# Fitting a nanobody to a DUF1617 family protein

A tryptophan sits in a loop near the C-terminal end of our target, a DUF1617 family protein from Bacillaceae. Beside it run helices bearing tyrosines and glutamates. What should a nanobody offer such a surface?

The target, possibly one domain of the full protein: MKIAIENGKLVGCISVLEKLQIKGLKSIHRTRLANILIENLKRVSKEEEQLKKDHSKKDEKGEAIVIDGKYDVEDMDALKEDMDKFLKETVVIEGGDSPVFLKSVKQSLEESEVEWVGKESYDYAYLYEAFENSENPKEENK

The starting nanobody: QVQLQESGGGLVQAGGSLRLSCAASGNTFSFNLLGWYRQAPGKEREFVAAILRGGTKLYADSVKGRFTISRDNAKNTVYLQMNSLKPEDTAVYYCASFRRKYWGQGTQVTVSS

Predicted structure:
Amino acid sequence: MKIAIENGKLVGCISVLEKLQIKGLKSIHRTRLANILIENLKRVSKEEEQLKKDHSKKDEKGEAIVIDGKYDVEDMDALKEDMDKFLKETVVIEGGDSPVFLKSVKQSLEESEVEWVGKESYDYAYLYEAFENSENPKEENK
Amino acid sequence: QVQLQESGGGLVQAGGSLRLSCAASGNTFSFNLLGWYRQAPGKEREFVAAILRGGTKLYADSVKGRFTISRDNAKNTVYLQMNSLKPEDTAVYYCASFRRKYWGQGTQVTVSS
Repeated sequence: MKIAIENGKLVGCISVLEKLQIKGLKSIHRTRLANILIENLKRVSKEEEQLKKDHSKKDEKGEAIVIDGKYDVEDMDALKEDMDKFLKETVVIEGGDSPVFLKSVKQSLEESEVEWVGKESYDYAYLYEAFENSENPKEENK
Repeated sequence: QVQLQESGGGLVQAGGSLRLSCAASGNTFSFNLLGWYRQAPGKEREFVAAILRGGTKLYADSVKGRFTISRDNAKNTVYLQMNSLKPEDTAVYYCASFRRKYWGQGTQVTVSS
């Protein structure tokens, strides 16, 4: 089993995982997945920073210019285009030699008694569908 | 093949209640996450509530505390109990399978002031 999560969805998925009210081995498995996503979020944050720097005007030393705590972006539309593409790229999480923890997390999502509301409902649905797509790929809505 | 059939819509005064039903038939794995959307005239469809086979419930902010979703897995039927109805709840309510985006025909709910 492997799941794909868009870079732009990592925060929402982590939030859903942290709200699961579970104990014992199920909690260890949930925490394992959450930690993998957190490490990917750290990488994503660094790469976003680099995209902003790459699109910024440079000073005499070749360093990105910062005005009022913000990068001085040369072409905002070009940055937006790159950023939108980047945030749509996916992180692939594989169970490796122990696919049991991903199945355990999916089961915990299905059995959760948490009532998800508003934005949390969308984040929950996104994460759940990532697991469903892993197990049941290529079913058309027709 | 999946079919979703809504029932229970109607005209009700503000503050009143209605109970919608959605009977699902066909491939059962498509029914793991079932729920309700609604569409008012001139607006886009919006999420209302959803429920997994295992009982996990999802709600829109606008209906939390007023609407209750439930499910009878033996009958493959999802219910939406709508209490404290407001004119802004007036819409066509659609039963939907989230994963496959299957839609029913819709049932009209009209809330008069």

All structures here are computed, as is each rise or fall in binding, and no experiment has checked them. Numbering runs sequentially along each chain, not by an antibody scheme. The target residues we discuss are numbered 109 or higher, and the binder residues lower.

At the start, the binder's CDR2 lies along the loop holding target Trp116 and reaches Glu110, Tyr124 and Tyr128, with CDR1 and the framework adding contacts. Each design is compared with the baseline, the best so far, and its replacement is carried forward only if it improves on that.

## 1. Arg99→Phe

Arg99, in CDR3, only grazes target Glu129, Asn133 and Pro137. Would an aromatic ring do more here?

Predicted affinity falls, and the complex can no longer be modelled with confidence. Even with little direct contact, a positive charge probably suits this acidic region better than a hydrophobic ring.

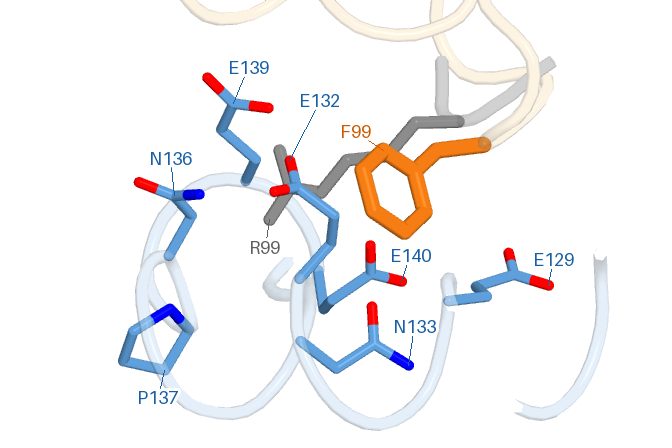
Arg99→Phe near Glu129, Asn133 and Pro137, with the old side chain gray, the new one orange and target residues blue. Only one of the repeated predictions is pictured each time, with dashes for its possible hydrogen bonds; some don't hold up in repeat predictions, and the text doesn't count them.

## 2. Thr56→His

Thr56, in CDR2, hydrogen-bonds to the backbone of target Leu109, Glu110 and Ser112 and rests against Tyr124. How does histidine, another polar residue, compare?

Predicted affinity drops sharply, and no reliable binding arrangement emerges. The ring is probably too large for the space between the target's backbone and its tyrosine.

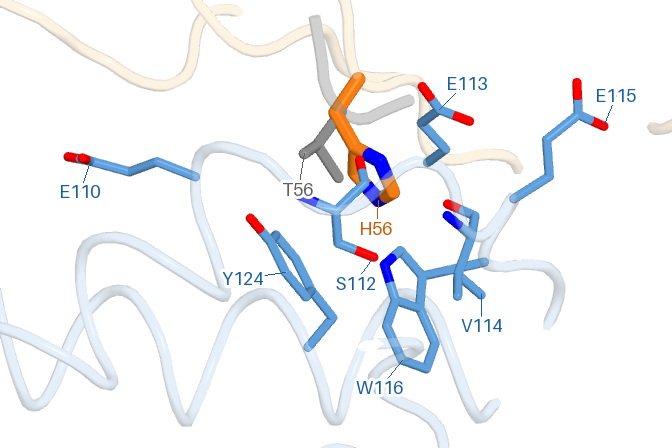
Thr56→His among target Glu110, Ser112, Trp116 and Tyr124.

## 3. Phe98→Gly

Phe98, in CDR3, brushes target Glu129. What happens without its side chain?

Predicted affinity is about the same. Glycine stays in faint contact with Glu129, while binder Asn32 loses its hydrogen bond to Tyr128. Neither ring nor bond seems essential.

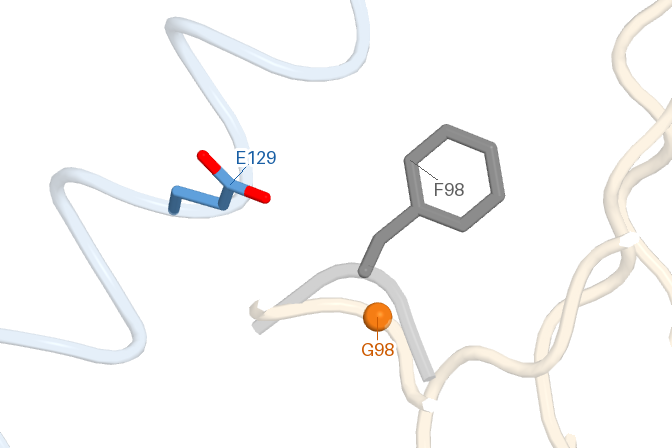
Phe98→Gly beside target Glu129.

## 4. Lys57→Ala

Lys57, in CDR2, forms a backbone-to-backbone hydrogen bond with target Trp116. Does its side chain matter?

Predicted affinity decreases greatly, and the binder's placement becomes uncertain. The contact does not explain this, since alanine has the same backbone groups. Lysine may help by shaping CDR2 or offsetting the charge of nearby Glu115.

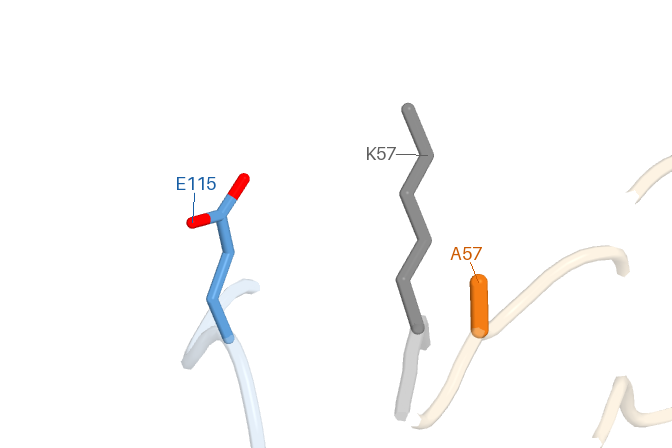
Lys57→Ala next to target Glu115.

## 5. Tyr59→Gly

The backbone of Tyr59, in CDR2, hydrogen-bonds with the backbones of target Trp116 and Gly118, and also with Ser121. Can glycine stand in?

Predicted affinity falls, leaving no trustworthy model of the complex. Glycine's flexibility may loosen a strand that needs to hold its shape to pair with the target.

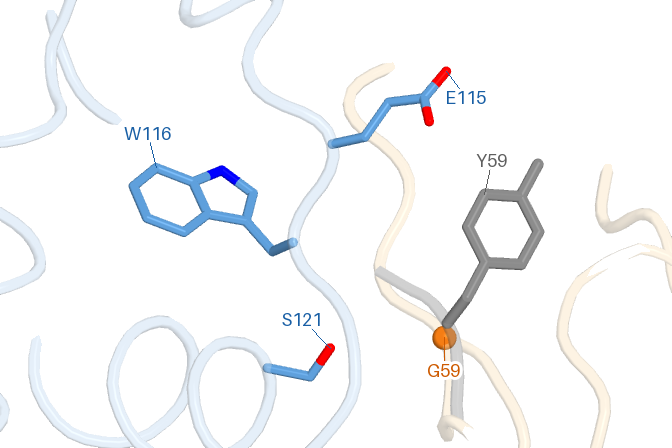
Tyr59→Gly near target Glu115, Trp116 and Ser121.

## 6. Leu58→Tyr

Leu58, in CDR2, nestles against target Trp116 and Tyr124. How does another ring fare in this aromatic company?

The fall in predicted affinity is large, and the binder finds no dependable position. Leucine probably fills this hydrophobic recess already, leaving little room for a longer, rigid side chain with a hydroxyl.

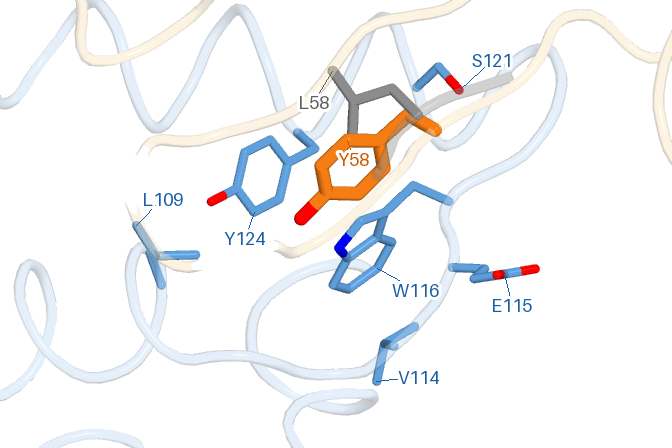
Leu58→Tyr laid onto the earlier design's pose, among target Leu109, Trp116, Ser121 and Tyr124.

## 7. Tyr102→His

Tyr102, in CDR3, makes glancing contact with Lys142, the target's last residue. What does a smaller ring change?

Predicted affinity holds about level. Histidine has no lasting contact with the target, which suggests that this position is peripheral.

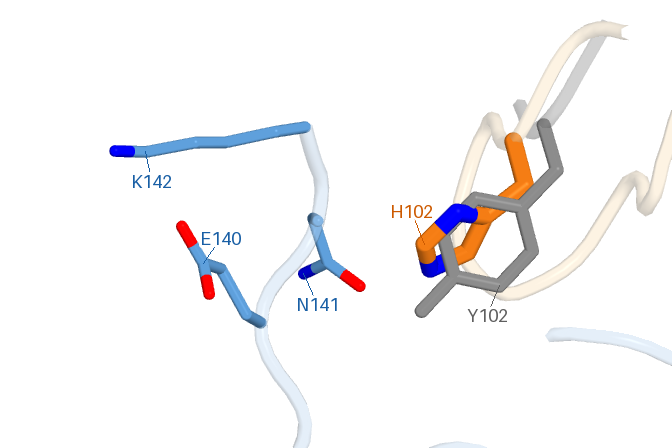
Tyr102→His near target Glu140, Asn141 and Lys142.

## 8. Gly54→Lys

Gly54, in CDR2, only just reaches target Glu110. What comes of adding a long, charged side chain?

Predicted affinity rises, and this design becomes the baseline. Lys54 lies against Glu110 and forms a salt bridge with it, the likely source of the gain. Binder Asn32 also moves its hydrogen bond from Tyr128 to Glu132.

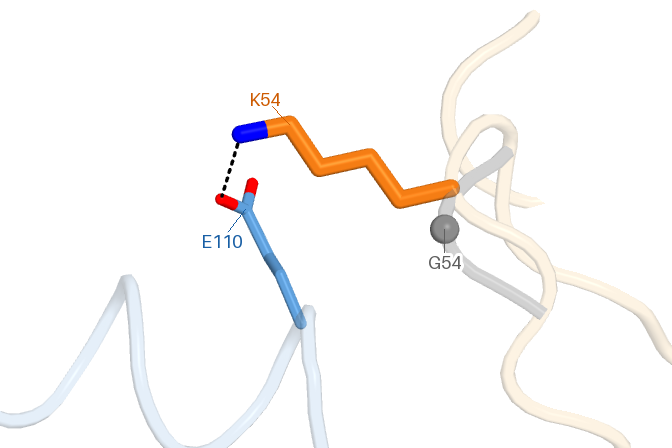
Gly54→Lys beside target Glu110.

## 9. Lys54→Pro

Lys54 offers target Glu110 both contact surface and an opposite charge. How does proline compare?

Predicted affinity decreases, so lysine stays. Proline still leans on Glu110 but cannot form the salt bridge. That points to charge as the useful feature, although proline may also constrain the turn.

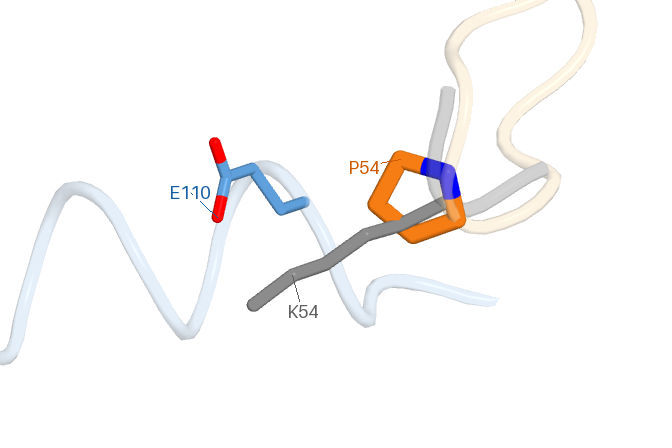
Lys54→Pro beside target Glu110.

## 10. Thr56→Leu

In the current baseline, Thr56 hydrogen-bonds to the backbone of target Glu110 and Ser112 and contacts Tyr124. Does leucine suit this spot?

Predicted affinity falls steeply, with no convincing arrangement of the two proteins. Like histidine, leucine extends farther than threonine, so crowding is a plausible cause. This result alone cannot separate size from the loss of the hydroxyl.

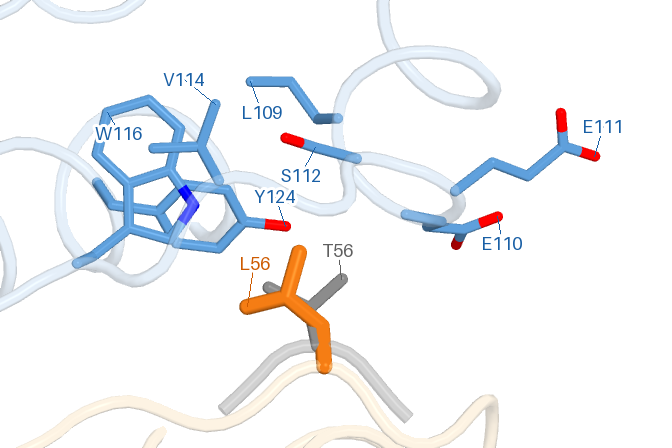
Thr56→Leu among target Leu109, Glu110, Ser112 and Tyr124.

## 11. Leu33→Asn

Leu33, in CDR1, lies against target Tyr128. What if a polar side chain of similar size takes its place?

Predicted affinity hardly moves. Asn33 hydrogen-bonds to Tyr128, binder Phe98 gains contact with Ala125 and Tyr128, and Arg99 with Glu132. Meanwhile Asn32 loses its bond to Glu132, and Phe47 its contact with Ser121. The gains and losses appear to cancel.

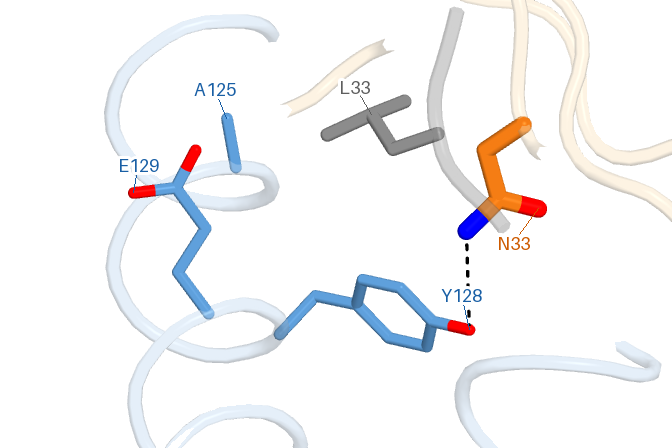
Leu33→Asn near target Ala125, Tyr128 and Glu129.

## 12. Lys101→Arg

Lys101, in CDR3, forms a salt bridge with target Glu139. Are the two basic residues interchangeable here?

Predicted affinity is essentially unchanged. Yet arginine makes no steady contact with the target, and binder Arg99 comes away from Glu129. The bridge, close to the target's chain end, was probably worth little.

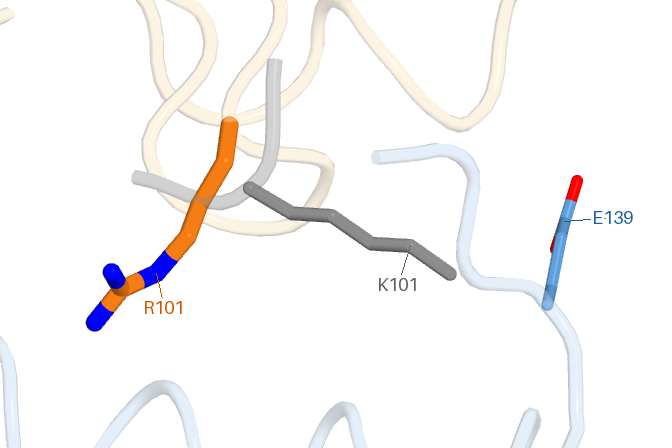
Lys101→Arg near target Glu139.

## 13. Thr56→Val

Thr56 still bonds to the backbone of target Glu110 and Ser112 and touches Tyr124. What happens when its hydroxyl becomes a methyl group?

Predicted affinity increases, and Val56 joins Lys54 in the baseline. The hydrogen bonds are gone, and valine fits against Glu110 and Tyr124. Because it has nearly threonine's shape, we can infer that fit matters more here than hydrogen bonding. Valine may also be easier to bury, with no hydroxyl to strip of water.

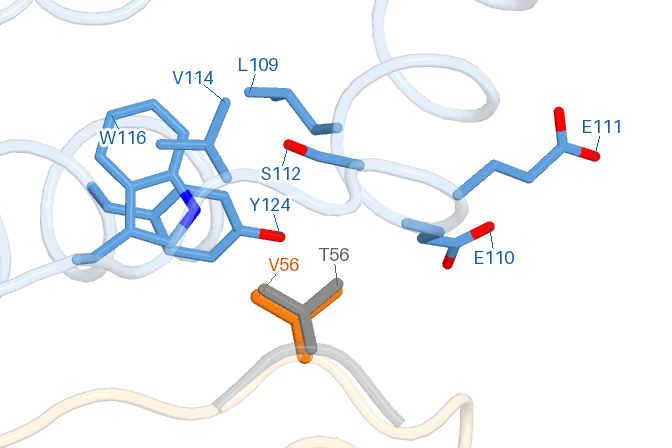
Thr56→Val among target Leu109, Glu110, Ser112 and Tyr124.

## 14. Val56→Ile

Val56 sits against target Glu110 and Tyr124. Isoleucine keeps the same branching and adds one carbon, so what does that carbon do?

Predicted affinity decreases sharply, and valine stays. Isoleucine touches the same residues, so the contacts alone give no explanation. A tight size limit would fit the whole series, since histidine, leucine and isoleucine are all larger than threonine and valine.

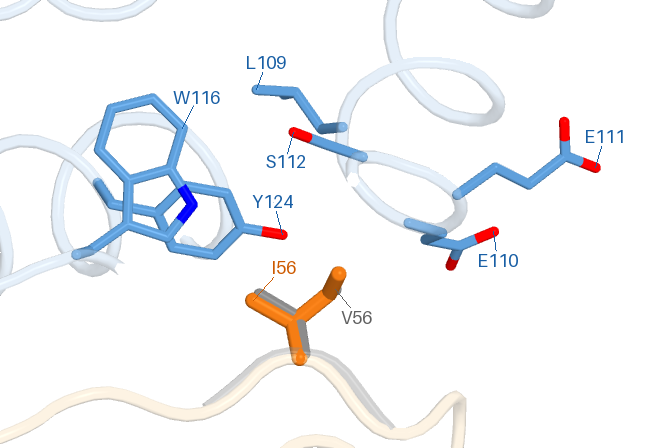
Val56→Ile among target Glu110, Trp116 and Tyr124.

## 15. Leu52→Ile

Leu52, in CDR2, now contacts target Tyr124 and Tyr128. Does moving the branch point, at constant size, make a difference?

Predicted affinity rises, and Ile52 enters the baseline. It keeps Tyr128 and trades Tyr124 for Glu110. In CDR1, binder Phe29 gains contact with Glu132 and Glu140, and the backbone of Asn32 bonds to Tyr128. The new shape may let both loops settle more closely on the target.

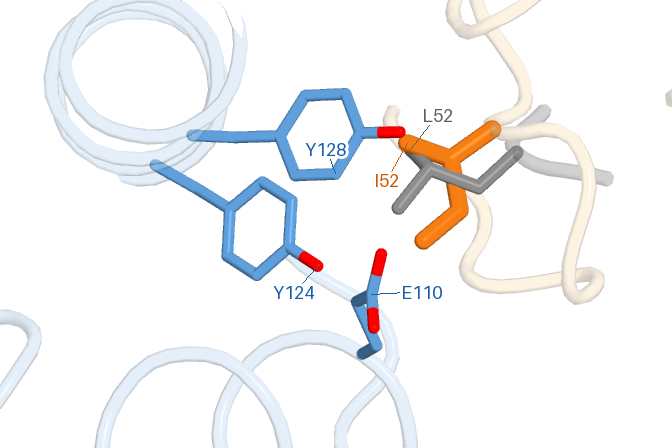
Leu52→Ile among target Glu110, Tyr124 and Tyr128.

## 16. Phe29→Gln

Phe29, in CDR1, lies across target Glu132, Asn136, Glu139 and Glu140. How does glutamine fare among these polar neighbours?

Predicted affinity stays much as it was. Gln29 merely skims Asn136. Binder Arg99 gains a hydrogen bond to the Asn136 backbone but loses its backbone bond to Glu129, Asn32 loses its backbone bond to Tyr128, and Phe98 leaves Glu140. This edge of the interface seems able to rearrange at little cost.

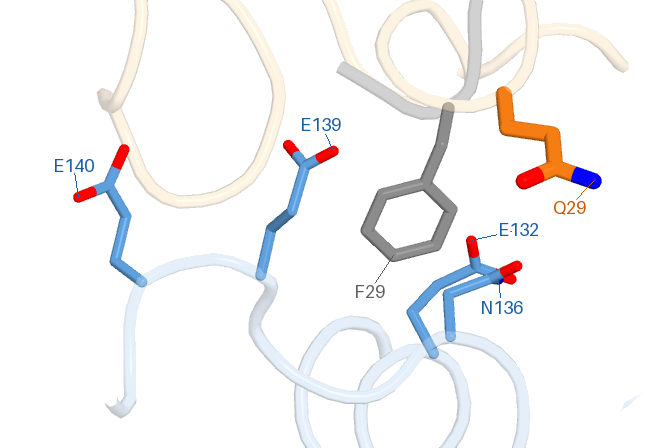
Phe29→Gln near target Glu132, Asn136, Glu139 and Glu140.

## 17. Phe98→Ala

Phe98, in CDR3, now rests on target Glu129, Glu132 and Glu140. In this setting, what does trimming it to alanine do?

Predicted affinity shows no clear change. Alanine only brushes Glu129, binder Phe29 loses Glu132 and Glu140, and Asn32 loses its backbone bond to Tyr128. As with glycine earlier, the ring appears dispensable, despite its wider contacts here.

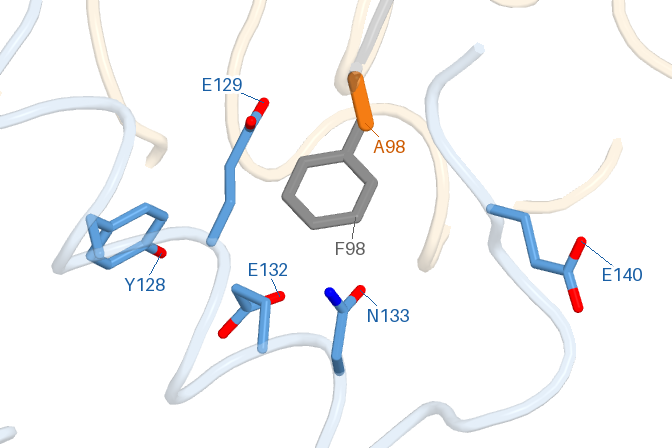
Phe98→Ala near target Tyr128, Glu129, Glu132 and Glu140.

## What does this target want?

The best design is number 15, which carries Leu52→Ile + Gly54→Lys + Thr56→Val. Its predicted affinity is far higher than the starting nanobody's, and its interface is modelled with confidence.

Its sequence: QVQLQESGGGLVQAGGSLRLSCAASGNTFSFNLLGWYRQAPGKEREFVAAIIRKGVKLYADSVKGRFTISRDNAKNTVYLQMNSLKPEDTAVYYCASFRRKYWGQGTQVTVSS

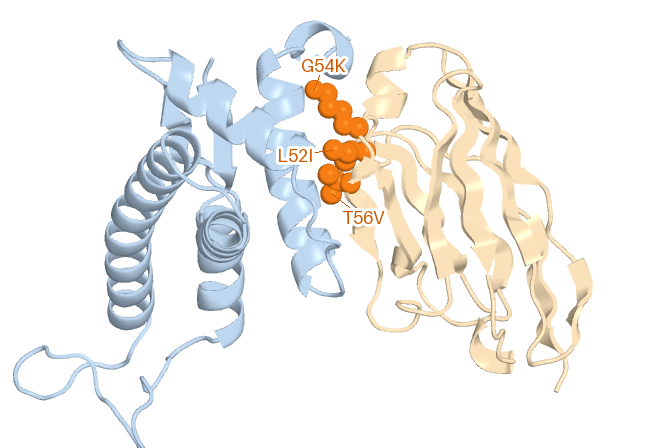
The whole final complex, with the target pale blue, the binder pale orange and the side chains that differ from the start as orange spheres.

The predictions favor an interface carried by CDR2. They call for a positive side chain at binder position 54 to pair with target Glu110, and for closely fitted aliphatic residues: isoleucine at 52 against Glu110 and Tyr128, valine at 56 against Glu110 and Tyr124, and leucine at 58 against Trp116 and Tyr124. They also favor keeping Lys57 and Tyr59 in the strand that pairs with the target's loop, and Arg99 near Glu129. Framework Phe47 contacts Ser121 and Tyr122, and Lys64 forms a salt bridge with Glu115, though neither was varied.

Binder positions 29, 33, 98, 101 and 102 tolerate the replacements tried, so contacts there seem to count for less. The predictions argue against anything larger than valine at 56, tyrosine at 58, proline at 54, cutting back the side chains at 57 and 59, and exchanging the charge at 99 for a hydrophobic ring.